# Side-chain replacements in a minibinder against a DUF552 protein

The target is a DUF552 domain-containing protein from the TACK group.

Target sequence: MTEQQVSLDEELRMLREIENEVQSILKKSRKDRREINERVYYFKLNNLNRLDDIWKVIEEMNVILISLDGLGLNDLKNFITELKKRVSDENIYLIRWPILLILPRHMKLIIHD

Starting binder sequence: SMSLEEFKKNFKGSPAVKKEIVRIVEENKDSMSEKEQEEFIDILIDMFEEDGEKNLKFLNEPPPQ

Modelled complex:
């Protein structure tokens, strides 16, 4: 077992806690609304070949978690540039490097300490 | 582009953003040349917005009511 595997497990644990908070928000909002896609997608990016998949998921109003540490610096720069064209800064959360959370525009993340 | 030490000294944006960028670079610097670190800092600045008024939200800070 390596230190990197232990750190990944801690990041996945945090991502599950965030998913639970997102599900709570979705339950509260469902009284009057439906047909919001309430899925949480996880993308481990090693290159930019699947960007169209990410853009489609964003347009479908889903929650997205993206791991960035598989990208080289040039790809990382290009990804961030393209992401900011499509998603408001208010909906982009860097939970803890390298994990990025993207919320659809109708959601707000509330975190309890 | 600037080195990590120059960033610590010269970044005028949010203290929270400054602290987070320093932490990220220090956690990853062993896998990067100094030139790569400078490029990484530039990317992180762009990602976090360099002034304090447009910070990315961190999960441990709820919005004010």
């Amino acid at each position: 077992m390596t230190e990197q595997q232990v750190s990944l497990d801690e990041e996945l644990r945090m991502l599950r806690e965030i998913e639970n908070e997102v599900q709570s928000i979705l339950k509260k909002s469902r009284k009057d609304r439906r047909e919001i896609n309430e899925r949480v997608y996880y993308f481990k990016l090693n290159n930019l070949n699947r960007l169209d998949d990410i853009w489609k998921v964003i347009e479908e109003m889903n929650v997205i978690l993206i791991s960035l540490d598989g990208l080289g610096l040039n790809d990382l720069k290009n990804f961030i540039t393209e992401l900011k064209k499509r998603v408001s800064d208010e909906n982009i959360y860097l939970i803890r490097w390298p994990i990025l959370l993207i919320l659809p525009r109708h959601m707000k993340l509330i975190i309890h300490d | 582009s600037m080195s990590l030490e120059e960033f610590k000294k010269n970044f005028k944006g949010s203290p929270a953003v400054k602290k987070e960028i320093v932490r990220i670079v220090e956690e990853n610097k062993d896998s990067m040349s100094e030139k790569e670190q400078e490029e990484f800092i530039d990317i992180l600045i762009d990602m976090f917005e360099e002034d304090g008024e447009k910070n990315l939200k961190f999960l441990n800070e709820p919005p004010p009511q």

All structures and binding outcomes here are computed predictions, and none has been measured in an experiment.

## 1. R23Q

The starting binder is the first incumbent, and its R23, on helix 2, lies near the target's like-charged R96. With glutamine there, the modelled interaction is essentially unchanged. Q23 makes no steady contact, although binder L56 now meets target L94. The repulsion apparently costs little, and R23 stays.

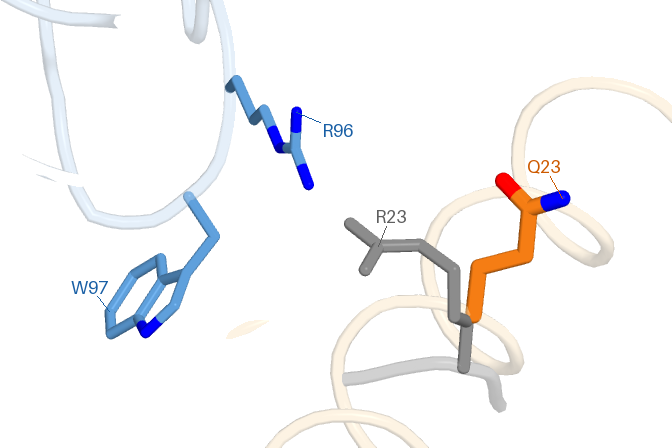
R23Q beside target R96 and W97, with the old side chain gray, the new one orange and target residues blue. These views use one predicted model apiece and draw its polar contacts as dashes; the text counts only contacts that most of the models share.

## 2. E36L

Binder E36, on helix 3, rests against target L73. Replacing it with leucine makes the modelled interaction much weaker. The binder can no longer be placed with confidence, so there are no contacts to interpret. Leucine looks a natural partner for L73, but this position may also need a polar end facing water.

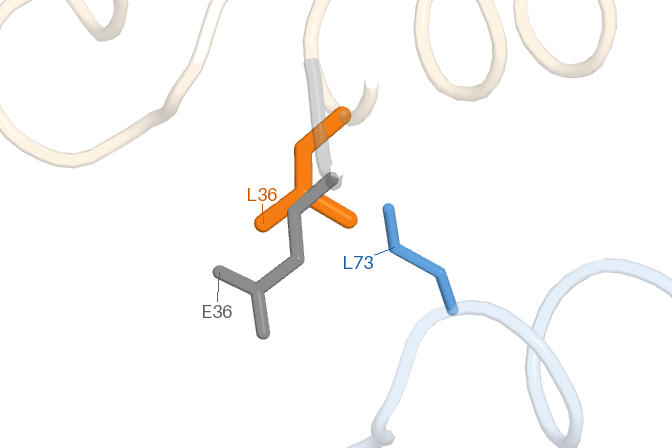
E36L next to target L73.

## 3. M47K

Lysine replaces M47, a helix 3 residue that touches target I80, L94 and W97 and makes a backbone hydrogen bond to K84. The modelled interaction weakens sharply, leaving no reliable pose. Lysine has similar reach, but burying its charge among hydrophobic side chains is probably expensive.

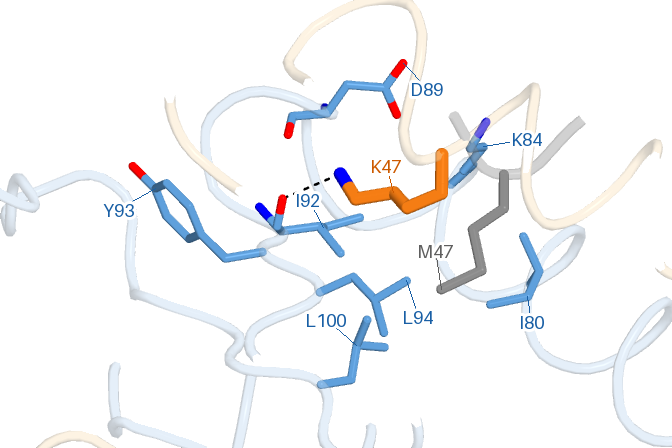
M47K among target residues including I80, K84 and L94.

## 4. L44A

L44, on the same binder helix, leans on target W97. Trimming it to alanine gives a weaker modelled interaction and an uncertain binding mode. A lone methyl group presumably cannot cover the tryptophan ring as leucine does.

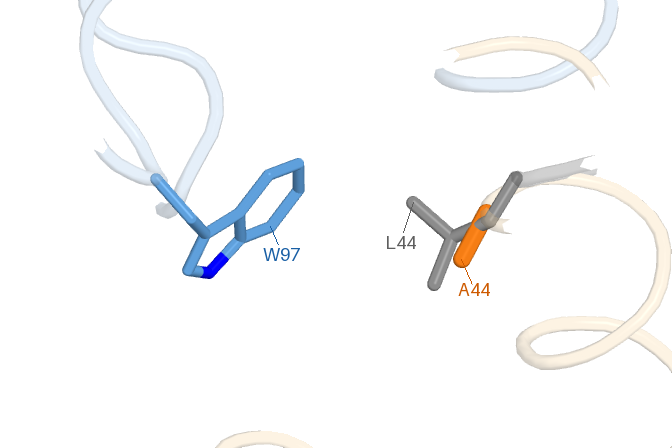
L44A beside target W97.

## 5. F40I

This design puts isoleucine in place of helix 3's F40, whose ring spans target L73, L76 and W97. The modelled interaction is far weaker, and no convincing placement emerges. A shorter side chain, branched near the backbone, likely cannot bridge the same patch.

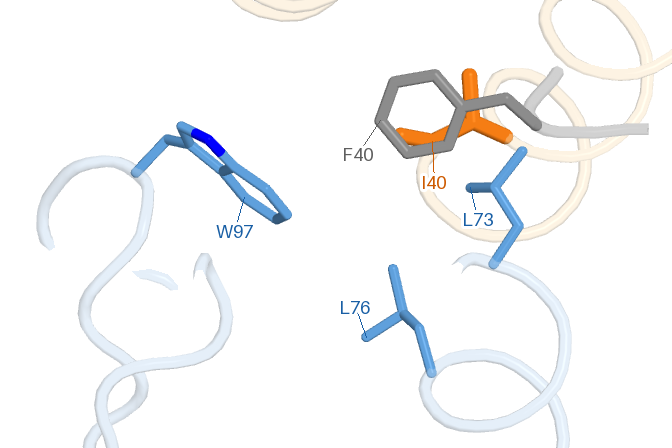
F40I with target L73, L76 and W97.

## 6. F40M

Methionine now replaces the same ring against target L73, L76 and W97. The modelled interaction gets weaker, though less drastically than with isoleucine, and the pose is again uncertain. A flexible chain may fill some of the space without supplying a flat aromatic face. The starting binder remains the incumbent.

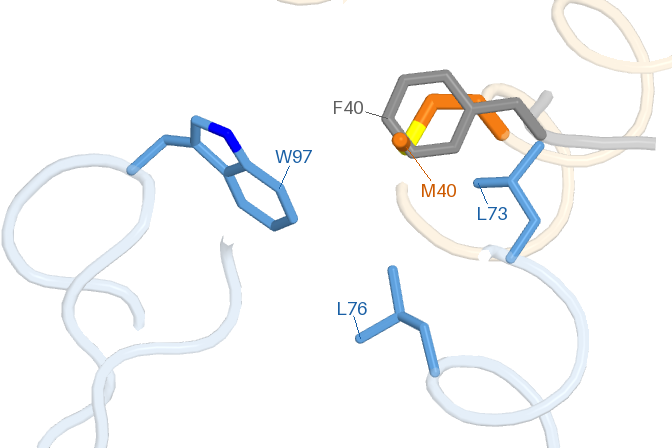
F40M with target L73, L76 and W97.

## 7. E39Q

Binder E39, also on helix 3, lies against target L73. Exchanging its carboxylate for an amide strengthens the modelled interaction. Q39 keeps that packing and adds a hydrogen bond to target N74. Glutamine can both donate and accept hydrogen bonds, which suits an asparagine partner and plausibly explains the gain. This design becomes the incumbent.

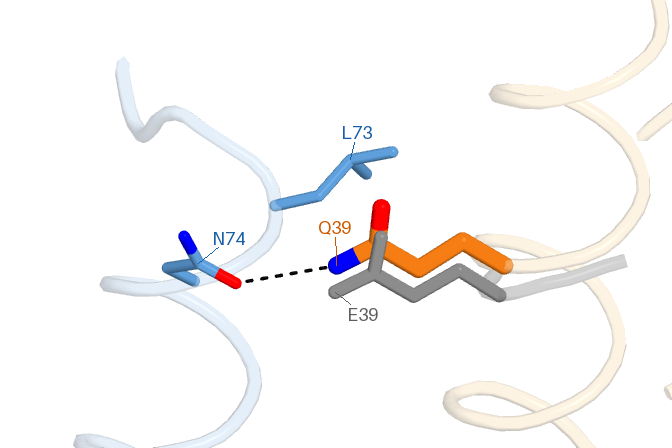
E39Q beside target L73 and N74.

## 8. L56I

In the loop after helix 3, binder L56 touches target I92. With its isomer isoleucine, the modelled interaction gets stronger. I56 retains I92 and also reaches target I80, K84 and Y93. Moving the branch point seems to improve the fit between the target's helix and strand without adding bulk. The incumbent now carries E39Q and L56I.

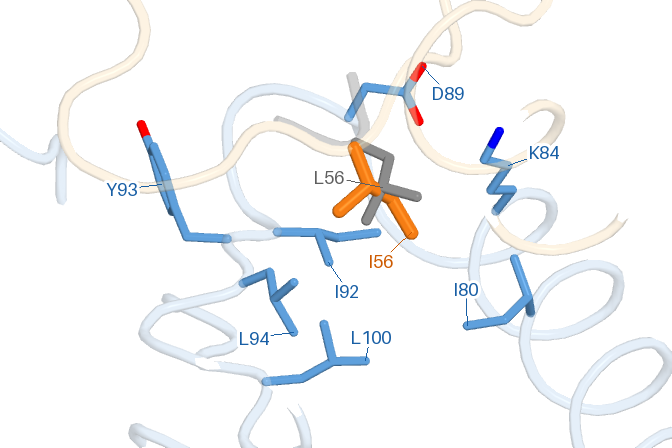
L56I among target residues including I80, K84, I92 and Y93.

## 9. S31K

S31, on the binder's helix 2, has no steady partner on the target. Lysine leaves the modelled interaction about where it was. K31 only grazes target D69, probably too loosely for the opposite charges to matter, and the replacement is not kept.

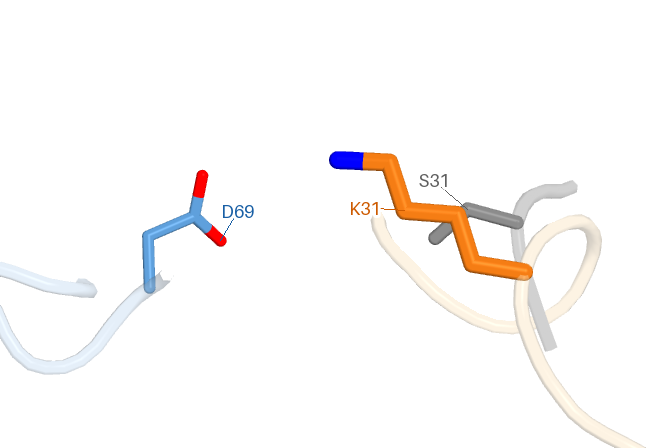
S31K near target D69.

## 10. F58L

Leucine replaces binder F58, a loop residue that just brushes target L94. The result is a stronger modelled interaction. L58 itself makes only glancing contact with target Y93 and L94, while binder E49 gains a backbone hydrogen bond to target K84 and binder I56 loses its packing there. The smaller side chain may let the loop settle differently, though the contacts offer no clear explanation. F58L joins the incumbent.

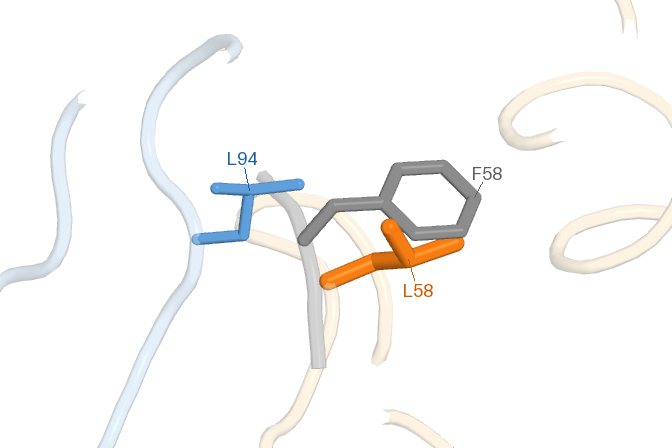
F58L beside target L94.

## 11. L59F

In the incumbent's loop, L59 sits against target I95, L109 and I111, and its backbone hydrogen-bonds to that of L94. Phenylalanine makes no appreciable difference to the modelled interaction. F59 keeps the bond and the contacts with I95 and L109, trading target I111 for I25, Y93 and L101, while binder E49 loses its bond to K84. Gains and losses may cancel, and L59 stays.

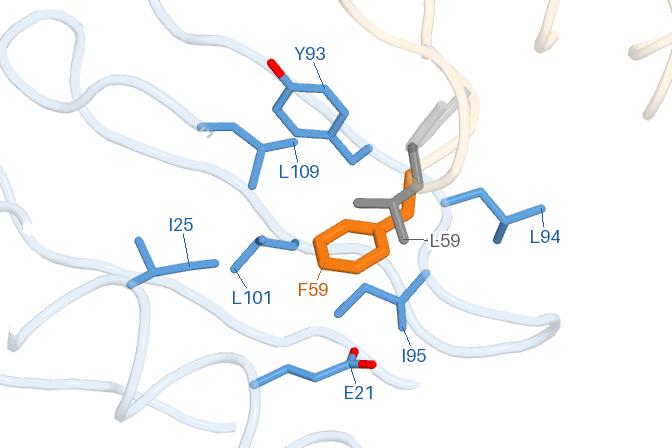
L59F among target residues including I25, Y93, I95, L101 and L109.

## 12. N60W

The next loop residue, N60, contacts target I111. When it becomes tryptophan, the modelled interaction holds roughly steady. W60 merely skims target I95, suggesting that the large ring finds no pocket to fill. The incumbent keeps N60.

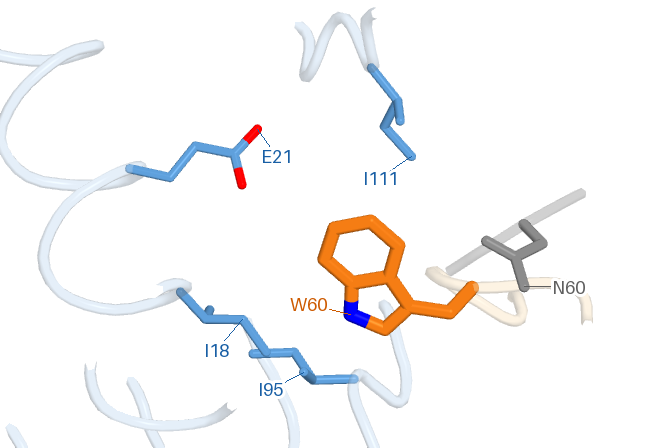
N60W with target I18, E21, I95 and I111, the old binder laid onto the new pose.

## 13. I56W

Tryptophan replaces binder I56, which in the incumbent fits against target I92 and Y93. The modelled interaction becomes much weaker. W56 scarcely reaches target L94, and the loop loses other contacts too: binder E49 with target K84, binder K54 with target S88, and the backbone bond from binder L59 to target L94. The ring is probably too large for this site and dislodges its neighbors.

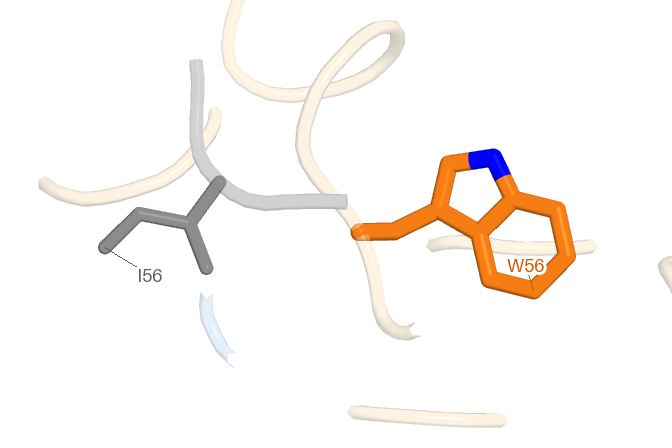
I56W with the old binder laid onto the new pose and no target residue close enough to draw.

## 14. K57E

Binder K57 lies against target Y93 and pairs its backbone with those of I92 and L94. Reversing its charge with glutamate greatly weakens the modelled interaction. Yet E57 keeps all these contacts, and only the packing of binder K54 against target S88 disappears, so contacts explain little of the drop. Lysine may suit the tyrosine ring better, or another negative charge may unsettle an already acidic binder.

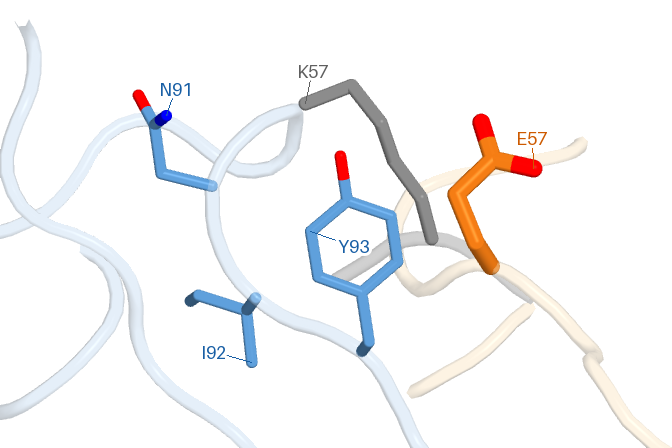
K57E alongside target N91, I92 and Y93.

## 15. R23K

Back on helix 2, the incumbent's R23 has no lasting contact with the target. Lysine gives much the same modelled interaction and finds no partner either. Together with the glutamine result, this suggests a tolerant position at the margin of the interface. R23 is retained.

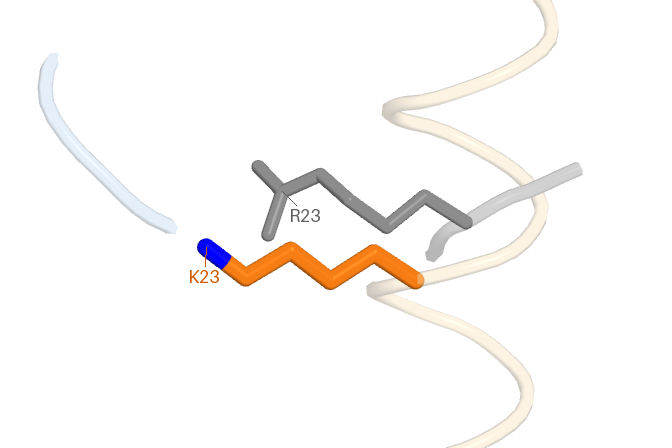
R23K, with no target residue close enough to draw.

## 16. E36D

Aspartate shortens binder E36, which still rests on target L73. The modelled interaction is neither clearly stronger nor weaker, and D36 keeps the contact. Set beside the leucine result, this suggests that charge or polarity matters more here than length. The incumbent stands.

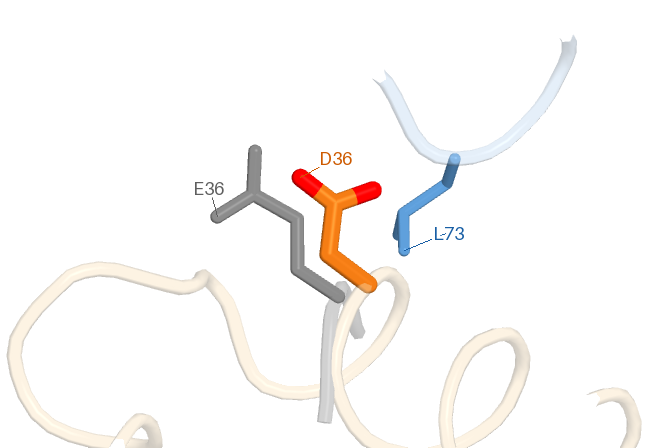
E36D next to target L73.

## 17. F40Y

Tyrosine adds a hydroxyl to binder F40, the ring covering target L73, L76 and W97. This design has a far weaker modelled interaction and no dependable pose. The hydroxyl may clash or be buried without a partner. Since isoleucine and methionine also lose ground, the site seems to need both the ring's shape and its nonpolar tip.

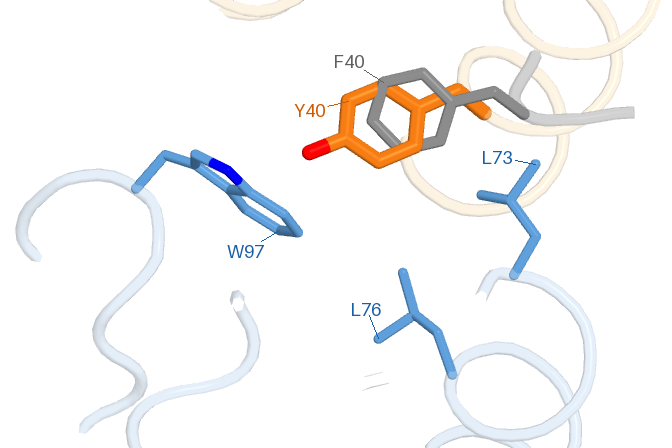
F40Y with target L73, L76 and W97.

## 18. I24K

Binder I24 reaches from helix 2 to target W97. With lysine in its place, the modelled interaction is much weaker and the binder's placement becomes uncertain. As at position 47, the likely cause is a charge introduced into the hydrophobic packing around W97.

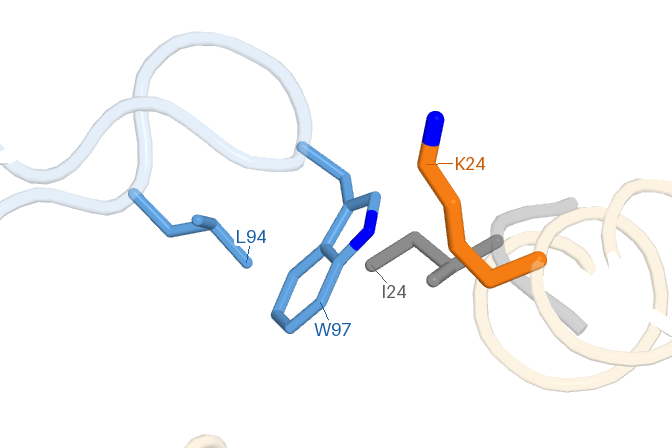
I24K near target L94 and W97.

## The final design and what the target wants

The best design of the series carries E39Q, L56I and F58L. Its modelled interaction is far stronger than the starting binder's, and its interface is predicted with confidence.

Final binder sequence: SMSLEEFKKNFKGSPAVKKEIVRIVEENKDSMSEKEQEQFIDILIDMFEEDGEKNIKLLNEPPPQ

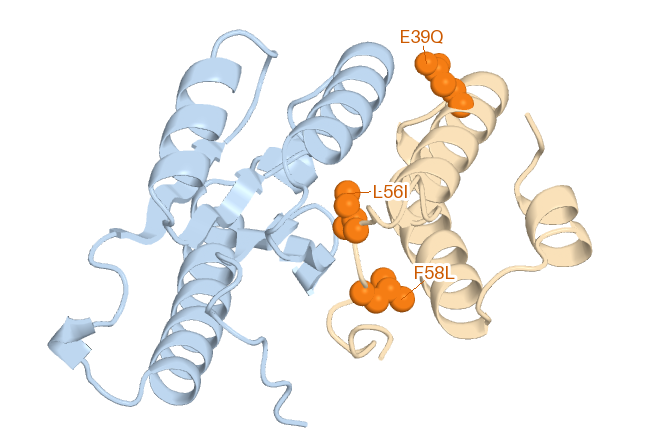
The final complex, with the target pale blue, the binder pale orange and the side chains changed by E39Q, L56I and F58L as orange spheres.

The predictions favor a hydrophobic binder face, made of I24, F40, I43, L44, M47 and F48, over target L73, L76, I80, L94 and W97. Among the residues tried, they prefer phenylalanine at 40, leucine's bulk at 44, and nonpolar side chains at 24 and 47. Beside this core, they favor an acidic residue at 36 and a glutamine at 39 that can hydrogen-bond to target N74.

The binder's loop supplies the other part of the modelled interface, with the backbones of residues 57 and 59 pairing with the target strand at I92 and L94. Here the predictions favor isoleucine at 56, lysine at 57 and leucine at 58, while the replacements tried at 23, 31, 59 and 60 make little difference. They argue against lysine in the hydrophobic face, leucine at 36, a hydroxyl on the ring at 40, tryptophan's bulk at 56 and a negative charge at 57.